Client: The target's only tryptophan sits in a loop beside a hydrophobic helix. How does my minibinder engage that site? The target is a flavodoxin-like domain-containing protein from Methanosphaera.

Target sequence: MMDLVVYYSRTENTKKVAECIKDELEADILEVKDKKNRSGPIQFLIGGFDALRGNDTTISYDAVDLKQYDTVYIGTPVWASRPAPAIVKFINENDFAGVNCVTFATMGGSGGEATTNVMNYAIISQGGSVDRSFSIAIKNDSDIEALTKEALENQ

Starting binder: MEKIKLTKEEKEILIKVAEIILAALDEDDMTEEEYKELKKLIKENPDDFGELDEEDFKEFIEFYKEIQ

Here is the predicted structure of the unmutated complex.
Amino acid sequence: MMDLVVYYSRTENTKKVAECIKDELEADILEVKDKKNRSGPIQFLIGGFDALRGNDTTISYDAVDLKQYDTVYIGTPVWASRPAPAIVKFINENDFAGVNCVTFATMGGSGGEATTNVMNYAIISQGGSVDRSFSIAIKNDSDIEALTKEALENQ
Amino acid sequence: MEKIKLTKEEKEILIKVAEIILAALDEDDMTEEEYKELKKLIKENPDDFGELDEEDFKEFIEFYKEIQ
């Protein structure tokens, strides 16, 4: 059986980490898209508010059977020390019984552990298990591939 | 949807909520340029909150009341 990487990304940082995981593990990859507009300054401010309050959103993604994978990696950017609403919605609308997960977050400086804890709780509430979690701090000059490889190796 | 007409008091509340949210988003999934743009919009162009739909507006006001 193969691994899967599921992610939501706004500014491409989480996407780049997810693509590195895909390549390192030869995994399948699945993008979760938020149907609510998160582009633009006011729309992102509302996105931060939604994440802070745990507000719902509408999402789209290609059909998937999570139970056929050995490990499902699930990734989010950090928004106000919480996962993006699209990832919370993905977790809450899927059955995770028998699904083994690794959660990850991308951040500017902090909030990654608090964010993955929220994801982990949601996954467990849907019947899943979480082996580990990690966070990657990404700045403009970061080597995302190198940081991702380190995170995967330091399991 | 219709543009929301806001009283002076309502605009002040939205600015306060926006500043709280922006502070919580500091160093998150936001570029330095986006951070500067948001600070500028909050301080100089409160009428640009007209992109806020009625549901989001009501939630901002309710949040403000909760933190009083």

Consultant: The binder's helices cover the target helix around Leu45 and Phe49, while a binder loop reaches in beside target Trp79. All structures and binding changes here are computed, and none has been checked by measurement. Each design is compared with the reference, the best binder so far.

Client: What happens with methionine in place of the binder's Glu51, phenylalanine in place of Leu52 and asparagine in place of Phe60?

Consultant: Predicted affinity falls sharply. In the reference, these residues meet target Gln43, Ile46 and Phe49, respectively. The variant cannot be placed reliably, so a cost from putting polar asparagine against an aromatic ring is only a guess.

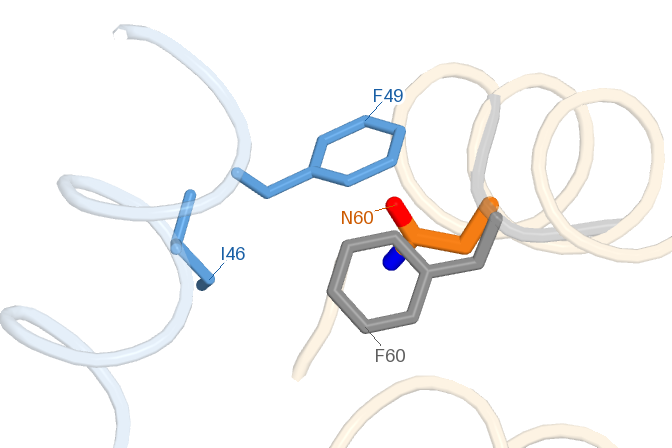
Asparagine in place of Phe60, overlaid on the reference pose near target Ile46 and Phe49, with the old side chain gray, the new orange and target residues blue. Each close-up shows one of several predicted models, with close polar atoms joined by dashes; the text follows the consensus of the predictions, so the two can differ.

Client: And methionine in place of Leu22, glycine in place of Glu51 and phenylalanine in place of Glu66?

Consultant: A large predicted loss, with no dependable pose. Leu22 only grazes target Leu45, but Glu51 hydrogen-bonds to target Gln43 and Glu66 pairs with target Arg53. Neither glutamate's replacement can supply those interactions.

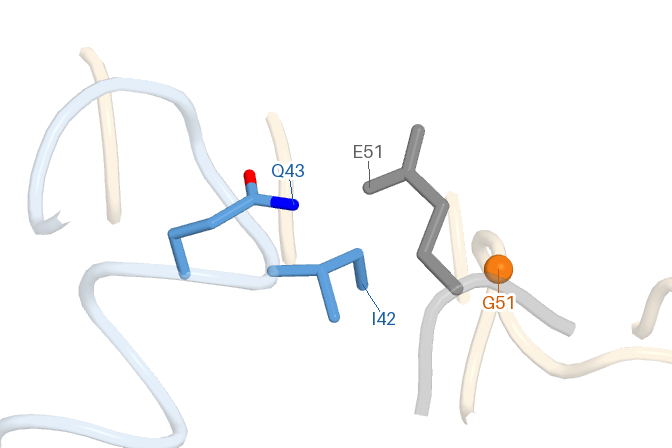
Glycine in place of Glu51, overlaid on the reference pose near target Ile42 and Gln43.

Client: What about valine in place of Ile21, serine in place of Asp28 and alanine in place of Glu59?

Consultant: The modelled interface improves, and this becomes the reference. Valine keeps isoleucine's contacts. Serine gives up packing against target Val78 and Trp79, keeps the hydrogen bond to Ala80 and adds a backbone bond to Gly108. Alanine still touches target Phe49, losing a bond to Asn55 but removing a negative charge near Asp50. No mutation can take sole credit.

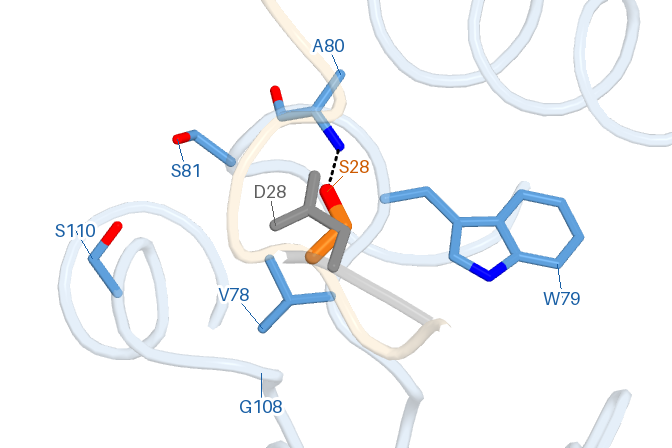
Serine in place of Asp28, with target Val78, Trp79, Ala80 and Gly108.

Client: Suppose isoleucine returns in place of Val21, and aspartate in place of Ser28?

Consultant: Predicted binding is much weaker. Position 21 keeps its partners, while aspartate regains target Val78 and Trp79 but loses the backbone bond to Gly108. That suggests the smaller, neutral serine sits better between these target loops.

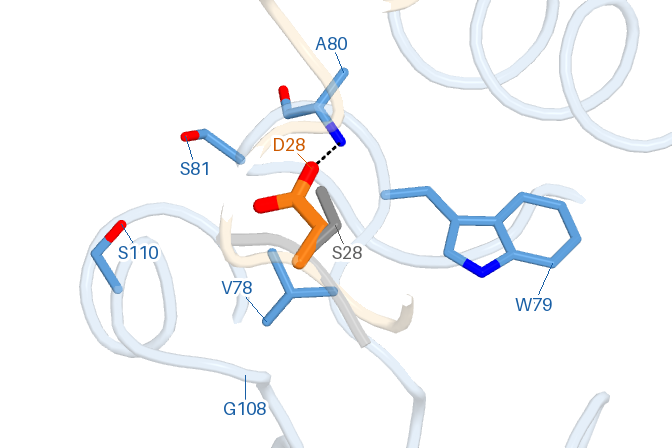
Aspartate in place of Ser28, with target Val78, Trp79, Ala80 and Gly108.

Client: And isoleucine in place of both Val21 and Leu38?

Consultant: Predicted affinity rises, and both carry forward. Ile21 covers target Leu45, Gly48 and Phe49 as valine does; Ile38 keeps target Pro41 but leaves Leu45. Elsewhere, binder Leu52 gains target Ile42 and binder Phe60 gains target Ile46, which may help. Since Ile21 is tolerated here, Asp28 probably explains the previous loss.

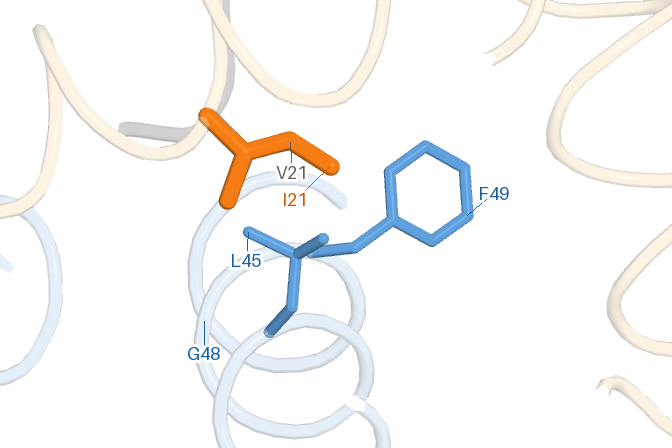
Isoleucine in place of Val21, with target Leu45, Gly48 and Phe49.

Client: How about valine in place of Ala18 and tyrosine in place of Phe63?

Consultant: The modelled interface deteriorates badly. Position 18 still meets target Leu45, and position 63 target Phe49 and Arg53. However, the contacts just gained by binder Leu52 and Phe60 disappear, so the added bulk may shift the helices.

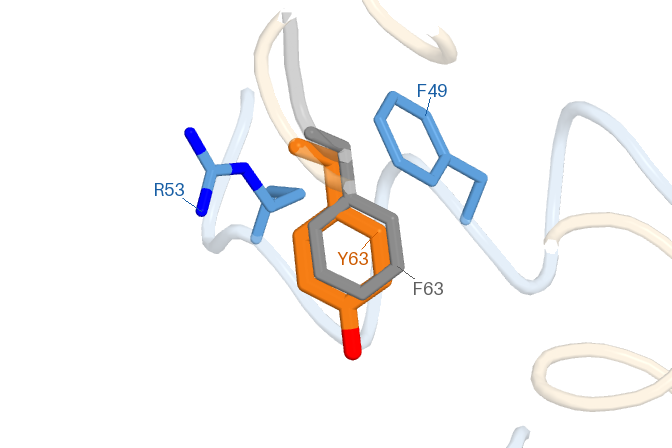
Tyrosine in place of Phe63, with target Phe49 and Arg53.

Client: Methionine in place of Ile38, with tryptophan in place of Phe63?

Consultant: That pair is predicted to be deleterious. Methionine reaches beyond target Pro41 to Phe44 and Leu45, and tryptophan keeps phenylalanine's partners. The contacts don't explain the result.

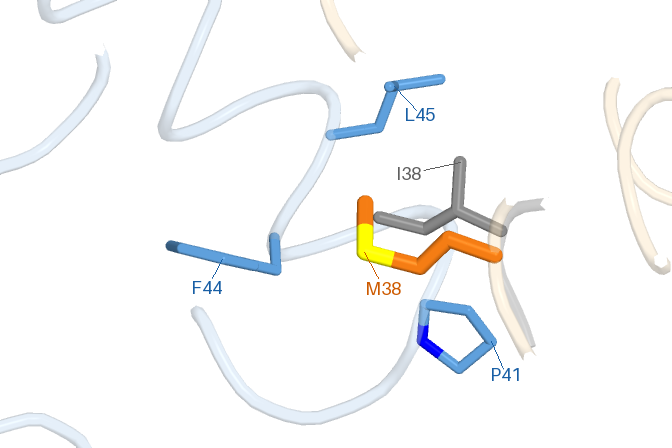
Methionine in place of Ile38, with target Pro41, Phe44 and Leu45.

Client: What of glutamate in place of Asp29, leucine in place of Glu37 and asparagine in place of Asp48?

Consultant: Predicted affinity falls steeply. Asp29 hydrogen-bonds to target Thr11, Asn13 and Thr106, and its backbone pairs with Val78. Of those bonds, glutamate keeps only that to Thr11. Leu37 retains target Pro41 and Asn48 settles against target Ile42, so the likeliest cause is an acid too long for its polar pocket.

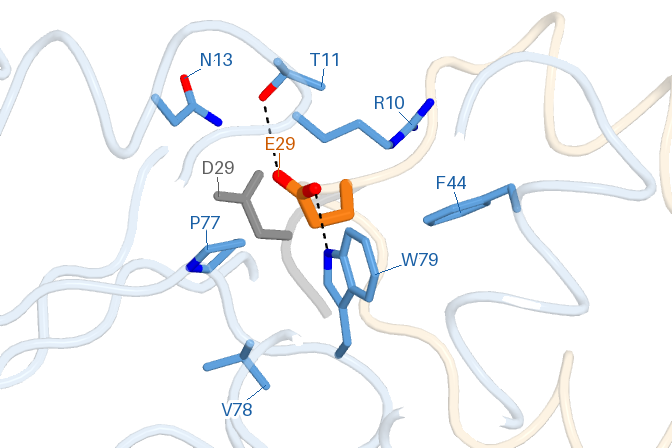
Glutamate in place of Asp29, with target Thr11, Asn13, Pro77 and Val78.

Client: And isoleucine in place of Glu27, glutamine in place of Ser28 and proline in place of binder Leu52?

Consultant: Predicted binding is far weaker, and the pose is uncertain. In the reference, positions 27 and 28 bond to the target's Gly108 loop, while Leu52 covers target Ile42 and Ile46. Branching, bulk or proline's rigidity could each distort a binder loop.

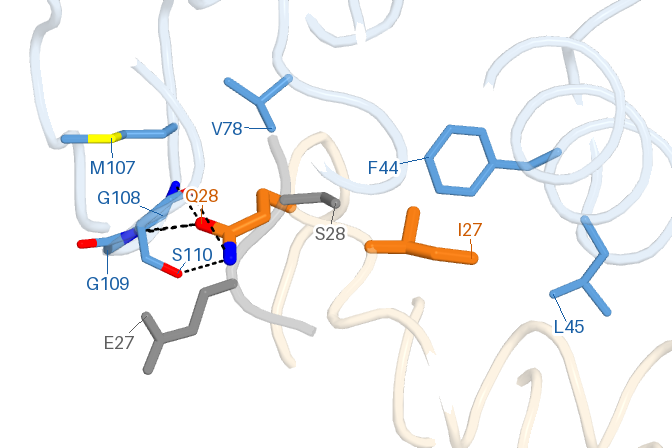
Glutamine in place of Ser28 and isoleucine in place of Glu27, with target Val78, Gly108, Gly109 and Ser110.

Client: What about glycine in place of Glu27 and glutamate in place of Ala59?

Consultant: A predicted loss. Glycine keeps the backbone bonds to target Gly108, Gly109 and Ser110 but gives up the side-chain contacts there. Glu59 regains target Asn55 while bringing negative charge back beside Asp50. Repulsion is plausible, though this design doesn't separate the mutations.

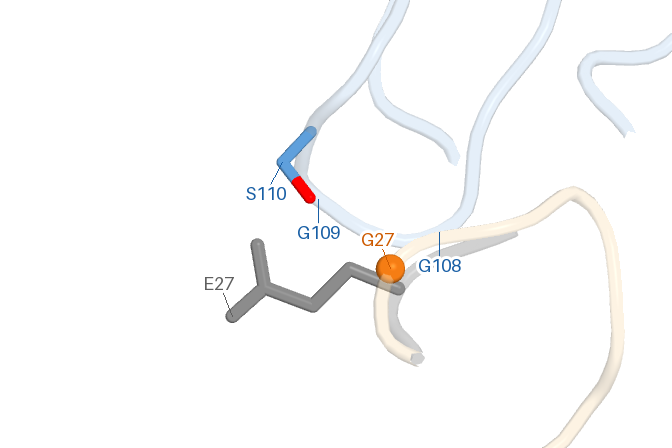
Glycine in place of Glu27, with target Gly108, Gly109 and Ser110.

Client: Tyrosine in place of the binder's own Phe49, with aspartate in place of Glu51?

Consultant: Predicted binding is weaker. The ring leaves target Leu45 and only skims Ile42, while position 51 trades target Ile42 for a hydrogen bond to Gln43. That bond seemingly fails to repay the lost hydrophobic cover.

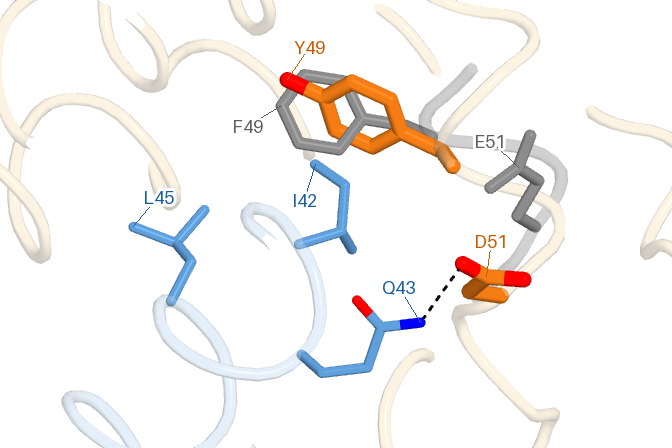
Aspartate in place of Glu51 and tyrosine in place of binder Phe49, with target Ile42, Gln43 and Leu45.

Client: How does a design fare with threonine in place of Asp29 and leucine in place of both Ile38 and Ala59?

Consultant: It is predicted to be strongly deleterious, with no trustworthy placement. Ile38 and Ala59 normally touch target Pro41 and Phe49. Earlier references accommodate Leu38, so suspicion falls on neutral, branched threonine in aspartate's pocket, or on bulk at 59.

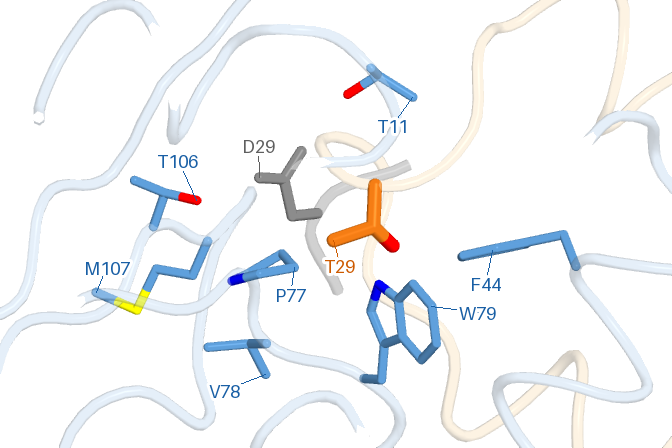
Threonine in place of Asp29, with target Thr11, Pro77, Val78 and Thr106.

Client: And asparagine in place of Asp29, with tyrosine in place of Phe60?

Consultant: The modelled interface deteriorates markedly. Asparagine holds target Thr106 but loses the bonds to Thr11, Asn13 and Val78. It matches aspartate in size, suggesting the pocket prefers a carboxylate. Tyr60 may contribute too, since it keeps target Phe49 but loses Ile46.

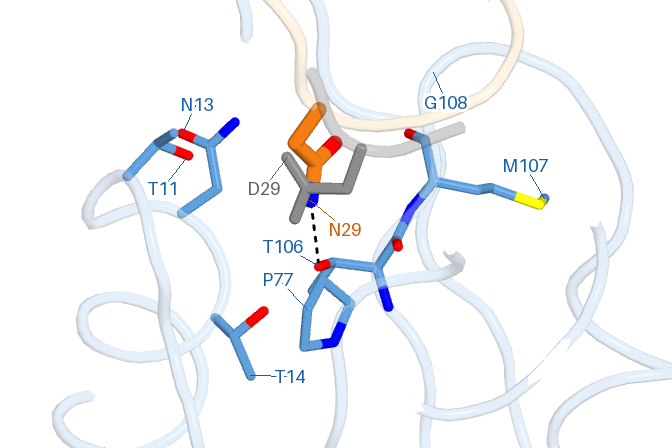
Asparagine in place of Asp29, with target Thr11, Asn13, Thr106 and Met107.

Client: What about glycine in place of Glu27 and leucine in place of Phe60?

Consultant: A predicted gain, giving a new reference. Glycine preserves the backbone pairing with the target's Gly108 loop, leucine retains target Ile46 and Phe49, and binder Asp29 adds a backbone bond to target Arg10. Neither mutation is isolated, but Glu27's side chain looks dispensable, which points to Glu59 in the earlier Gly27 design.

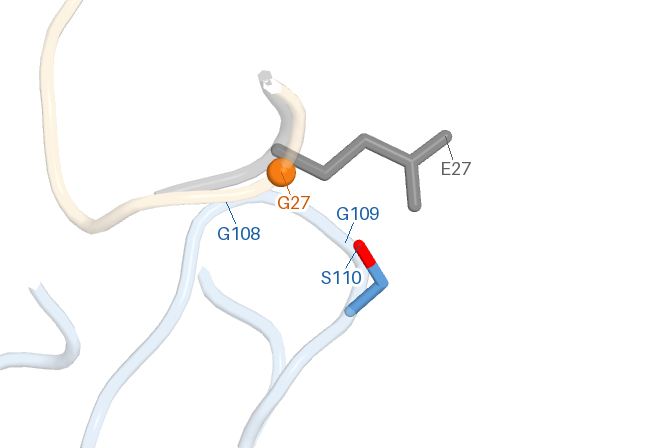
Glycine in place of Glu27, beside target Gly108, Gly109 and Ser110.

Client: Glutamine in place of Ala24, with serine in place of Gly27?

Consultant: Predicted affinity falls a long way. Alanine rests against target Leu52, which glutamine hardly contacts. Serine loses the backbone pairing, and binder Leu25 slips off target Gly48 and Trp79. Since glutamate at 27 supports that pairing, size there is an unlikely explanation; Gln24 may be displacing the loop.

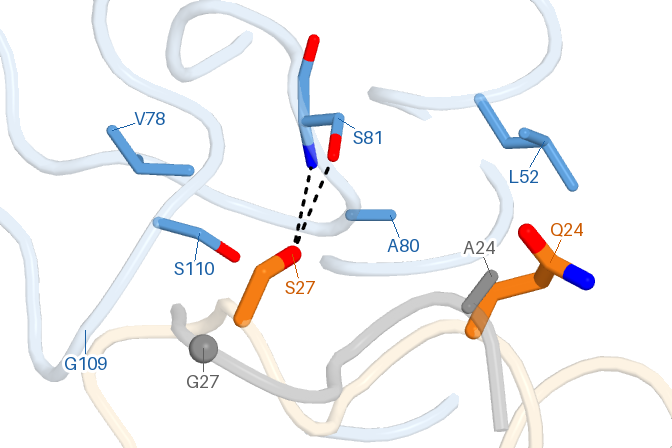
Serine in place of Gly27 and glutamine in place of Ala24, with target Leu52, Ala80, Gly109 and Ser110.

Client: And tyrosine in place of Glu34, asparagine in place of Glu37 and glutamine in place of Phe63?

Consultant: The predicted loss is large, and no clear pose emerges. The original residues supply a salt bridge to target Arg10, contact with Pro41 and a ring against Phe49 and Arg53. Losing either the charge or the ring could matter.

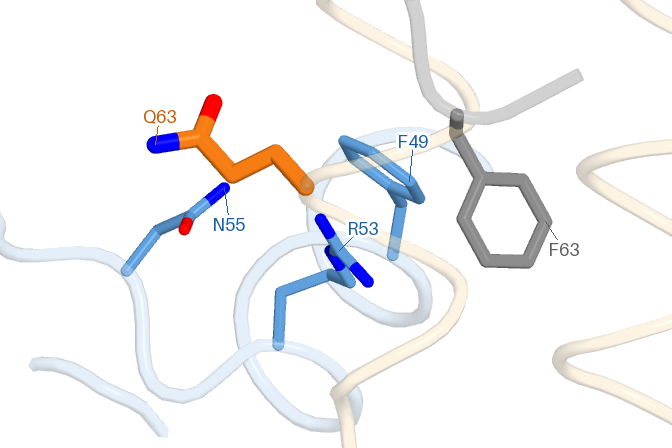
Glutamine in place of Phe63, overlaid on the reference pose near target Phe49, Arg53 and Asn55.

Client: What of histidine in place of Leu25, serine in place of Glu33 and lysine in place of Glu37?

Consultant: Predicted binding is much weaker. Histidine keeps target Phe44, Gly48 and Trp79 but loses Ala80; position 33 has little contact either way, and lysine retains target Pro41. These small changes explain little, though burying polar histidine among aromatic rings may be costly.

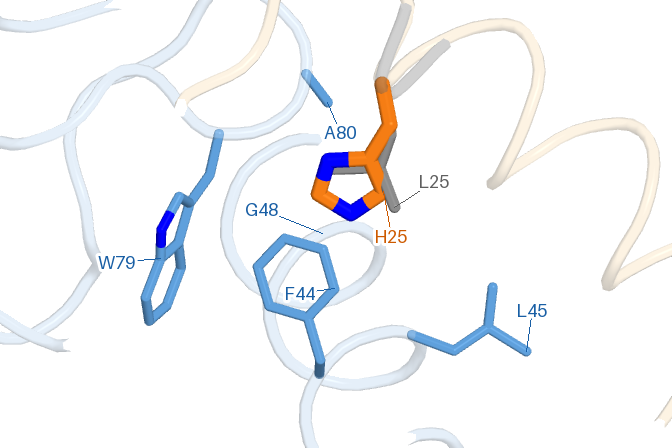
Histidine in place of Leu25, with target Phe44, Gly48, Trp79 and Ala80.

Client: And arginine in place of both Asp26 and Ile38?

Consultant: The modelled interface deteriorates. Position 26 only brushes target Ser110 in either form. Arg38 leaves target Pro41 for Phe44 and a bond to Gly40's backbone, but approaches Arg10, where repulsion may outweigh those additions.

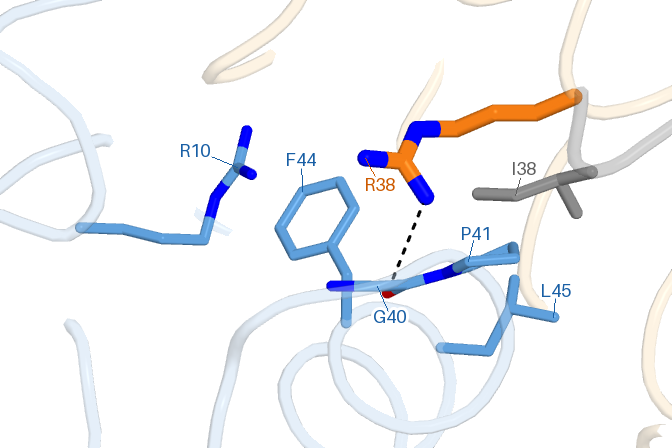
Arginine in place of Ile38, with target Arg10, Gly40, Pro41 and Phe44.

Client: Which design is best overall?

Consultant: The one carrying Gly27, Ser28, Ile38, Ala59 and Leu60. Its interface is confidently modelled, and its predicted binding is far stronger than the starting binder's.

Its sequence: MEKIKLTKEEKEILIKVAEIILAALDGSDMTEEEYKEIKKLIKENPDDFGELDEEDFKALIEFYKEIQ

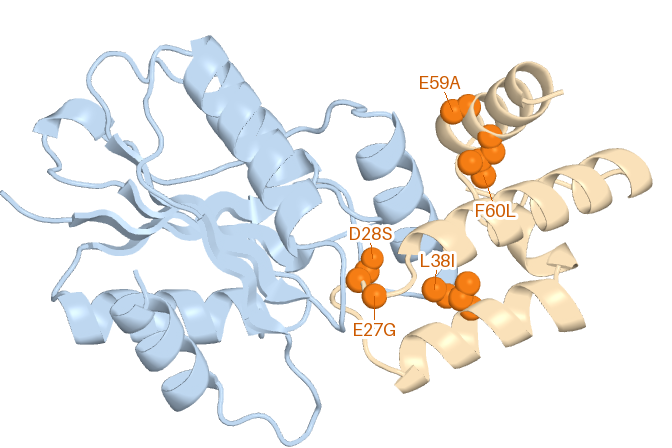
The final complex, with the target pale blue, the binder pale orange and side chains that differ from the start as orange spheres.

Client: So what does this target want from a binder?

Consultant: The predictions favor a binder loop with Asp29 bonded to target Thr11, Asn13 and Thr106, a small neutral residue at 28, and backbone at 27 paired with the target's Gly108 loop. Along the target helix, they favor nonpolar binder residues: aliphatic at 21, 25, 38 and 52, alanine at 24 and 59, phenylalanine at 49 and 63, and leucine or phenylalanine at 60. Binder Glu34 and Glu66 complement target Arg10 and Arg53.

Because the mutations come in groups, these preferences are inferences. They argue against replacing Asp29, adding polar groups or much bulk to the hydrophobic face, and placing like charges beside target Asp50 or Arg10.